# Shaping a helical minibinder for a Burkholderiaceae methyltransferase

The target is a methyltransferase from Burkholderiaceae, possibly just one domain of the protein.

Target sequence: MSGARIDAAMKDKSRPRRDRARDIRDRTADVLDFIGVTPGDRVIDFLPFRGYFTRLFASLVGERGHVFALIPESARKIDRITKGRLEVDQITRESGNVSVLESPDGELPGSIDLCFIGQNYHDLHHGFIGPVDMRAFNEVVYRVLKPEGAYVIVDHVACPDAATKLHRIDPAIVLLEVGAAGFEFAGKHDVLRNRDDPHTSSIFARGIRYRTDRFIFKFRKSAP

The binder is a 64-residue minibinder with two helices joined by a loop.

Starting binder sequence: MKHLLIILKIIIYKLYDKINAYVEMGKANSKETKRLLKIEGKLVKKYFKTKKKYDKLMKKINGQ

Backbone model:
Amino acid sequence: MSGARIDAAMKDKSRPRRDRARDIRDRTADVLDFIGVTPGDRVIDFLPFRGYFTRLFASLVGERGHVFALIPESARKIDRITKGRLEVDQITRESGNVSVLESPDGELPGSIDLCFIGQNYHDLHHGFIGPVDMRAFNEVVYRVLKPEGAYVIVDHVACPDAATKLHRIDPAIVLLEVGAAGFEFAGKHDVLRNRDDPHTSSIFARGIRYRTDRFIFKFRKSAP
Amino acid sequence: MKHLLIILKIIIYKLYDKINAYVEMGKANSKETKRLLKIEGKLVKKYFKTKKKYDKLMKKINGQ
Repeated sequence: MSGARIDAAMKDKSRPRRDRARDIRDRTADVLDFIGVTPGDRVIDFLPFRGYFTRLFASLVGERGHVFALIPESARKIDRITKGRLEVDQITRESGNVSVLESPDGELPGSIDLCFIGQNYHDLHHGFIGPVDMRAFNEVVYRVLKPEGAYVIVDHVACPDAATKLHRIDPAIVLLEVGAAGFEFAGKHDVLRNRDDPHTSSIFARGIRYRTDRFIFKFRKSAP
Repeated sequence: MKHLLIILKIIIYKLYDKINAYVEMGKANSKETKRLLKIEGKLVKKYFKTKKKYDKLMKKINGQ
């Protein structure tokens, strides 16, 4: 049962204490259940920072699966990414099923079961890595996924007129951009929704930090 | 320019609310939702372009 595997992955003592402290705040068991990682899956964890989800995915996919921690070259000059990379490198030494990639080139096309973007899709628009060509970006994600492969995005909600400087994104823009690459919407989960967040401040502002309103969207590459 | 920004914002928020309602109804993949998403995207782009021009103009008036 996926619930038992999720519980085991989250209780793994190899996980840092700071990561386990985050599990309750971020409702991680519910998020992982919605994502639906199964043994043998090949997963991209995009911009994993310190590898919070990387460790969880590595446990869930098992020895026959694989996790690709994708850290683009353009992000390597960012101090936070560089520091997080050291922790991800440690994960690759501890787990035989984790690799770091800078690009989805090579043998990835048509081979990925899940691409996960946790709270940095907005960065592709305006943040430390953007603006990127989102059409091209999402078309690459579409190309690397297997038929029926999943694309899961978690991010901080923005009002449609207030997205650019708040580290947030308009969920309708995400639906538009991902749909334009050929994906079908496969569902959402409301577990991270917070009606008390007015969407008008930076996600780092006092009173909002760690309790922003967040959406979780799942898309699929439909079989022909 | 200020008048156009107000109108665009009103229309964008009505579209945003309607899109969200369609998603809650399980209609995210419908032709109607896809049409609304395209319209909302175009209007949001126009809103930010207009706002950038408006803000630049107001800086010149107030700061020069």

The site on the target spans loop residues Cys159 to Ala162 and Asp170, a largely hydrophobic helical patch (Ala172, Ile173, Leu175, Leu176), and strand residues Glu184, Phe185 and Lys188.

All structures and effects on binding here are a model's predictions, not measurements. Each candidate is built on, and compared with, the best design so far, called the template. Changed residues always belong to the binder.

## 1. Tyrosine 16 to valine, glutamate 24 to aspartate

This variant is predicted to bind the target better. In the first helix, Tyr16 lies against the target's Pro160, Asp170 and Pro171, whereas valine reaches only Pro160. Binder Ile19 also loses touch with target Ala172.

Asp24 keeps the salt bridge to target Lys188 but, being shorter, no longer sits near the target's negative Asp190. Reduced repulsion may outweigh the lost packing, though neither change is tested alone. This candidate becomes the template.

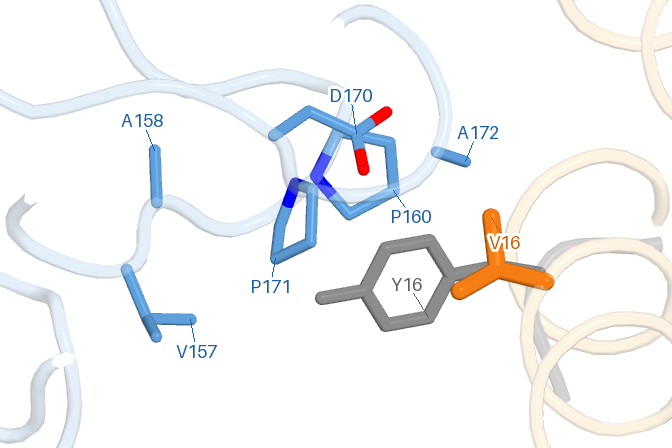
Tyrosine 16 to valine near target Pro160, Asp170 and Pro171, with the old side chain gray, the new one orange and target residues blue. The close-ups each come from a single predicted structure, whose polar contacts are dashed; the text goes by what most predictions agree on, which may be fewer bonds.

## 2. Tyrosine 13 to leucine, aspartate 24 to phenylalanine

Predicted binding is greatly diminished, and the model cannot place the binder reliably. In the template, first-helix Tyr13 rests on target residues Cys159 to Asp161 and hydrogen-bonds to Asp161. Leucine cannot make that bond, and phenylalanine cannot pair with target Lys188, so either loss could be responsible.

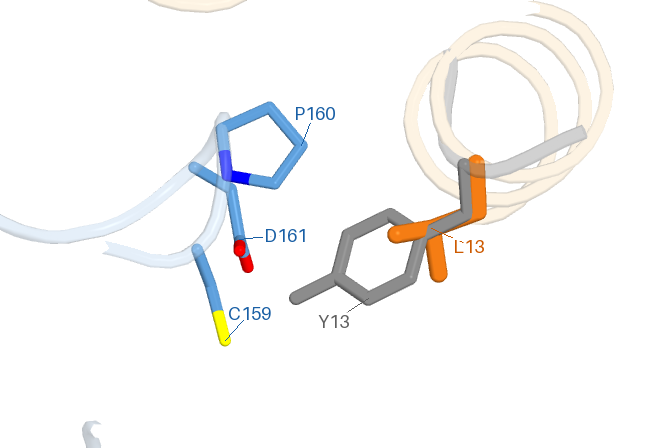
Tyrosine 13 to leucine, overlaid on the template's pose beside target Cys159, Pro160 and Asp161.

## 3. Isoleucine 12 to leucine, valine 16 to alanine

In computed terms, this pair is a setback. Leu12 still meets target Pro160, as isoleucine does, but Ala16 only grazes it. Binder Ile19 and Glu40 gain contact with target Ala172, evidently without compensating. Alanine may be too small to cover the nonpolar proline ring, although the reshaped side chain at 12 could contribute.

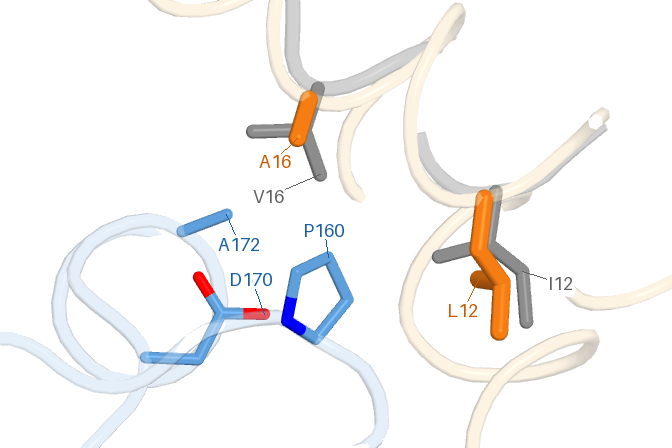
Isoleucine 12 to leucine and valine 16 to alanine, with target Pro160, Asp170 and Ala172.

## 4. Valine 23 to isoleucine, leucine 37 to tryptophan

This candidate is likely a far looser binder than the template, with no dependable modelled position. First-helix Val23 normally sits against target Phe185 and Lys188, while second-helix Leu37 covers target Ala172, Leu175 and Leu176. Both replacements are larger and may crowd surfaces that already fit.

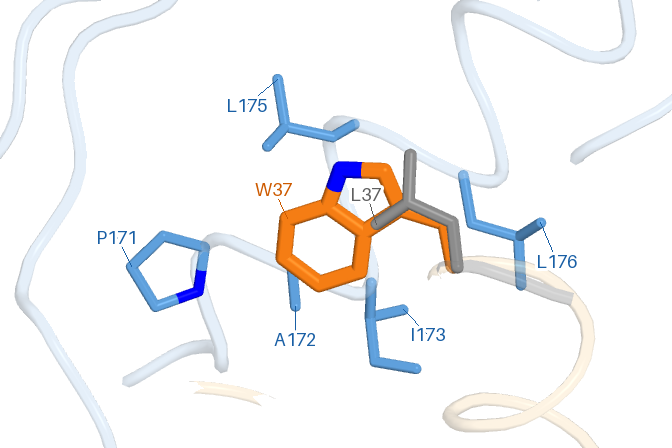
Leucine 37 to tryptophan, superimposed on the template's pose near target Ala172, Leu175 and Leu176.

## 5. Leucine 37 to phenylalanine, lysine 38 to leucine

With these changes the modelled complex weakens sharply, and its arrangement becomes uncertain. The template's Lys38 only brushes target Leu176, so suspicion falls more on its well-packed neighbor Leu37. A rigid aromatic ring may fit the target helix poorly.

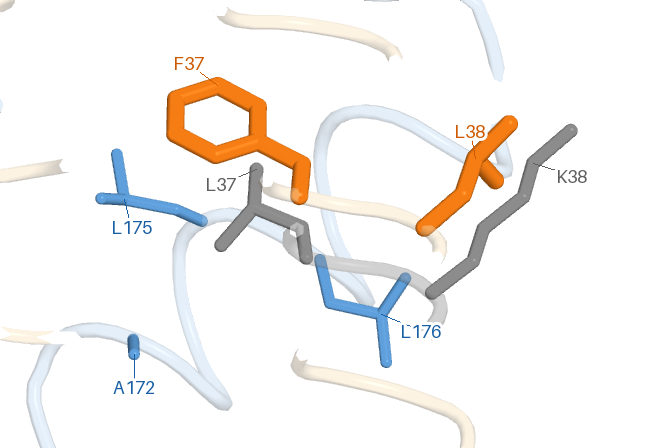
Leucine 37 to phenylalanine and lysine 38 to leucine, beside target Ala172, Leu175 and Leu176.

## 6. Isoleucine 12 to valine, leucine 37 to isoleucine

Expected binding is much worse, and no convincing complex emerges. Valine shortens the side chain facing target Pro160. Isoleucine matches leucine in size but branches nearer the backbone, so shape may matter as well as bulk against the target helix. The two effects cannot be separated.

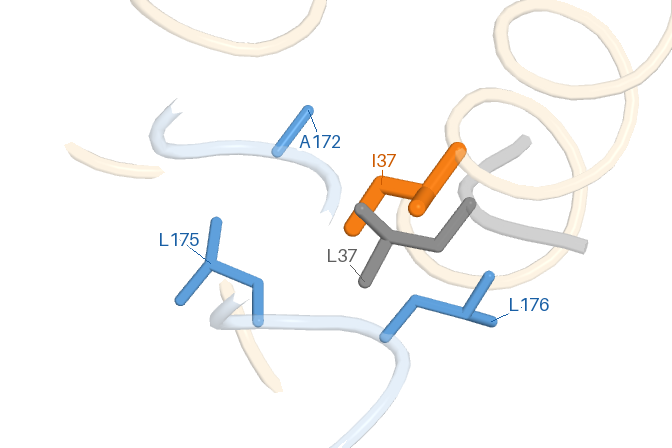
Leucine 37 to isoleucine, with target Ala172, Leu175 and Leu176.

## 7. Valine 16 to phenylalanine, aspartate 24 to serine

This variant is thought to be far less able to bind, and its placement is unreliable. Phenylalanine returns a ring to the spot beside target Pro160, while neutral serine gives up the salt bridge to target Lys188. The starting design accommodates tyrosine at 16, so the lost charge is perhaps the likelier cause.

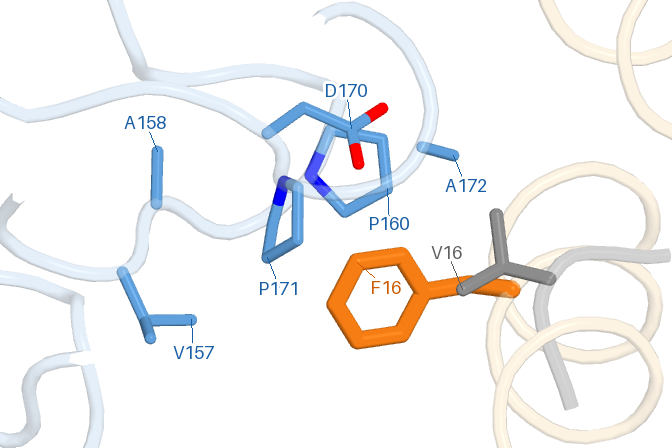
Valine 16 to phenylalanine near target Pro160, Asp170 and Pro171.

## 8. Aspartate 17 to leucine, glycine 41 to lysine

Modelled binding drops steeply, leaving no trustworthy docking arrangement. First-helix Asp17 has no consistent target partner, but second-helix Gly41 just reaches target Ile173 and Leu176. Glycine may let the helices approach closely, whereas lysine would push a long, charged chain toward hydrophobic residues.

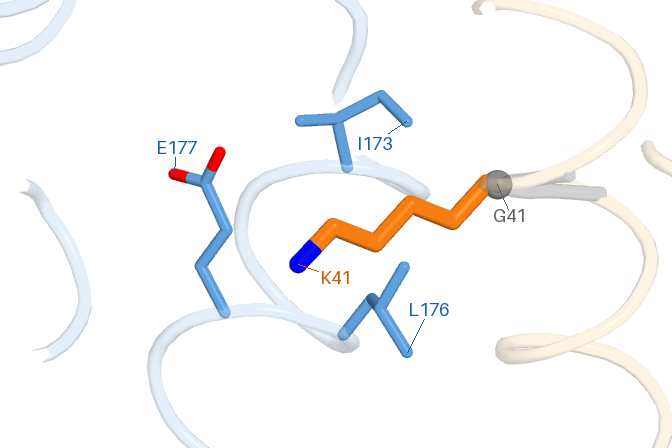
Glycine 41 to lysine, laid onto the template's pose near target Ile173, Leu176 and Glu177.

## 9. Lysine 9 to glutamate, aspartate 24 to serine

The prediction is a major setback, with the binder's position unresolved. The changes remove salt bridges at opposite ends of the interface: Lys9 with target Asp161, and Asp24 with target Lys188. Glutamate would also bring a repelling charge toward Asp161.

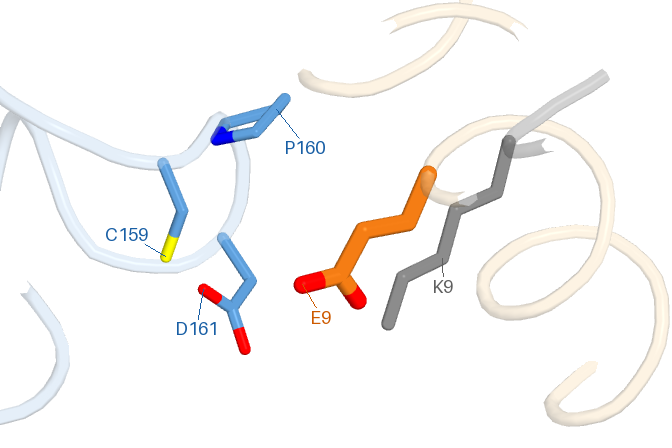
Lysine 9 to glutamate beside target Cys159, Pro160 and Asp161.

## 10. Tyrosine 13 to lysine, glutamate 40 to asparagine

Binding is likely much looser, and the model settles on no clear complex. Asparagine removes a second-helix negative charge near target Asp170, and lysine could in principle pair with target Asp161. Any such benefit may be outweighed by losing the Tyr13 ring against the target loop, as also happens in candidate 2.

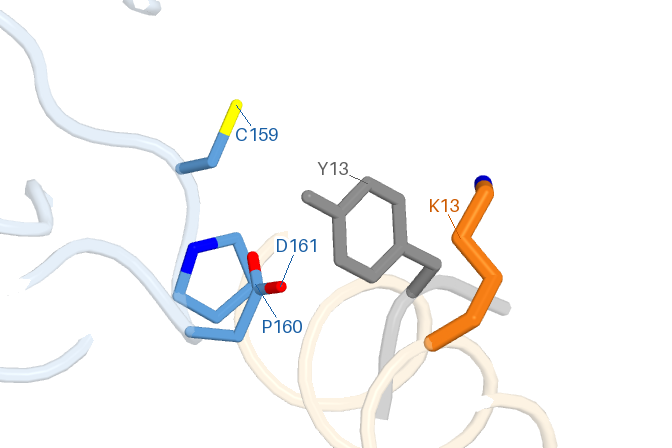
Tyrosine 13 to lysine, overlaid on the template's pose with target Cys159, Pro160 and Asp161.

## 11. Lysine 9 to arginine, alanine 28 to leucine

The predicted complex weakens severely and has no reliable geometry. Arginine keeps the positive charge that pairs with target Asp161, though with a bulkier tip. Ala28, in the binder's loop, lies against target Phe185, where leucine may lack room. Either change could disturb the fit.

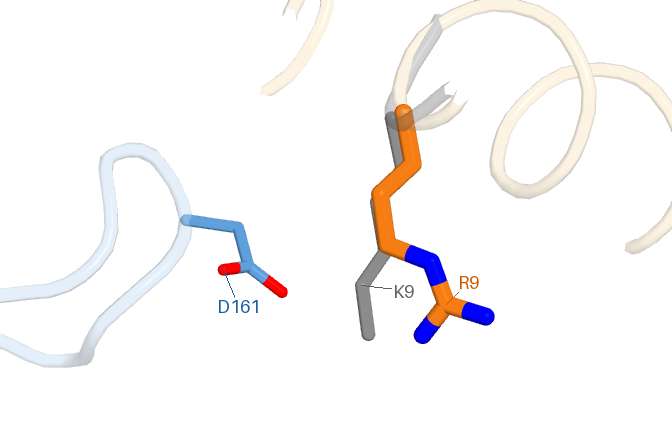
Lysine 9 to arginine, superimposed on the template's pose next to target Asp161.

## 12. Lysine 34 to isoleucine, glutamate 40 to lysine

Under these second-helix changes, computed binding is worse. Lys40 replaces the repulsion from target Asp170 with a salt bridge and also contacts target Ala172. However, the template's Lys34 pairs with target Glu184, and isoleucine makes no lasting contact. The new bridge may be worth less than the old one.

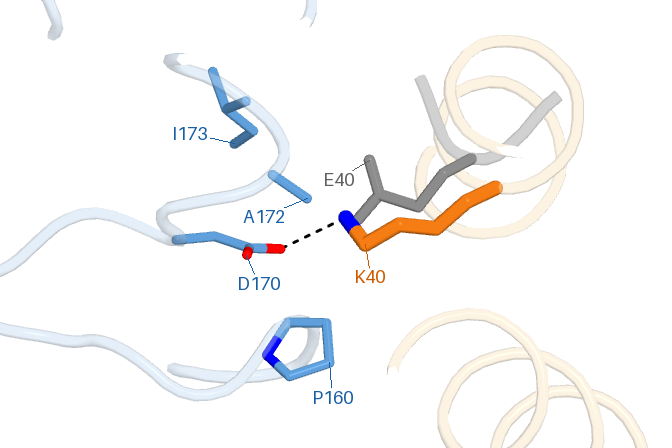
Glutamate 40 to lysine, with target Pro160, Asp170, Ala172 and Ile173.

## 13. Valine 23 to isoleucine, tyrosine 47 to threonine

This variant is predicted to be much less able to bind, and where it would sit is unclear. Isoleucine again adds bulk against target Phe185 and Lys188. Threonine removes the second-helix ring that leans on target Asp161 and is probably too short to replace it. Neither effect is isolated.

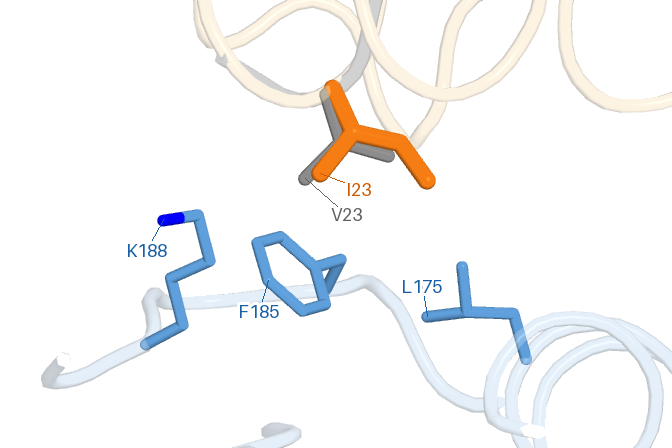
Valine 23 to isoleucine, laid onto the template's pose near target Leu175, Phe185 and Lys188.

## 14. Glutamate 40 to tyrosine, phenylalanine 48 to histidine

Predicted binding is enhanced. Where glutamate sets a like charge beside target Asp170, neutral Tyr40 hydrogen-bonds to it and nestles against that residue and the target's Pro160, Ala172 and Ile173.

Further along the second helix, Phe48 touches target Asp161 and Ala162. Histidine keeps the Asp161 contact, gives up Ala162, and hydrogen-bonds to the backbone of target Pro160. Binder Tyr13 loses contact with target Cys159. Rings that both pack and hydrogen-bond seem to suit this partly polar surface, though the credit cannot be divided. This candidate becomes the template.

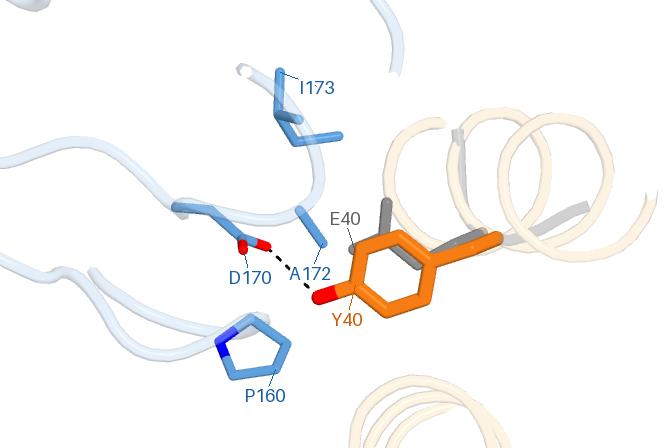
Glutamate 40 to tyrosine among target Pro160, Asp170, Ala172 and Ile173.

## 15. Asparagine 29 to tryptophan, lysine 38 to valine

The modelled result is a large setback. In the binder's loop, Asn29 contacts target Glu184 and Phe185 and hydrogen-bonds to the Phe185 backbone. Tryptophan extends the packing to target Gly179 and Phe219 but loses that bond, while Val38 loses lysine's faint contact with target Leu176. Broader packing apparently does not compensate, though the contacts do not fully explain so large a drop.

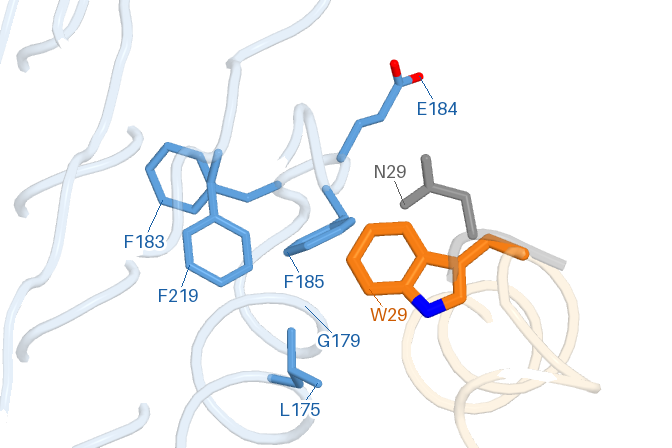
Asparagine 29 to tryptophan near target Gly179, Glu184, Phe185 and Phe219.

## What the predictions favor

Candidate 14 is the best design overall, carrying Val16, Asp24, Tyr40 and His48. It is predicted to bind far better than the starting design, with a confidently modelled interface.

Final binder sequence: MKHLLIILKIIIYKLVDKINAYVDMGKANSKETKRLLKIYGKLVKKYHKTKKKYDKLMKKINGQ

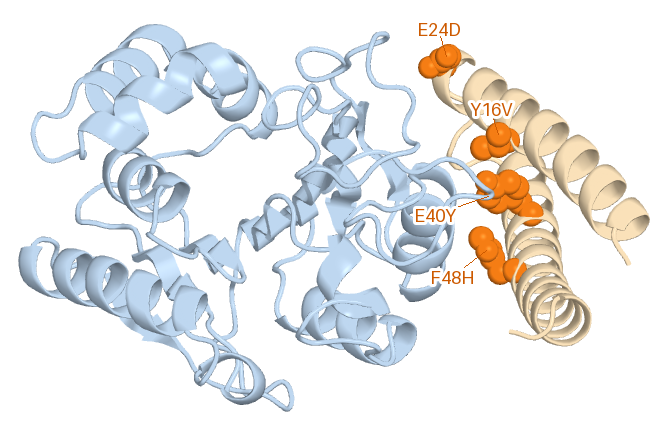
The whole final complex, with the target pale blue, the binder pale orange and side chains that differ from the start as orange spheres.

Because changes come in pairs, preferences at single positions are inferences. Around the target's Pro160 and Asp161, the predictions favor nonpolar cover from binder Ile12 and Val16, a positive Lys9, and rings at 13, 47 and 48, with Tyr13 and His48 adding hydrogen bonds. Beside target Asp170, they favor a neutral hydrogen-bonding ring, Tyr40.

Against the target helix, they favor leucine at binder position 37 and glycine at 41. Along the target strand, they favor compact Val23 and Ala28, Asn29 for its backbone hydrogen bond, and a short acid at 24 that reaches Lys188 while staying clear of Asp190.

The predictions argue against placing acids near the target's aspartates, giving up salt bridges (including binder Lys34's), stripping the rings from 13 or 47, shrinking 12 or 16 further, and adding bulk at 23, 28, 29, 37 or 41.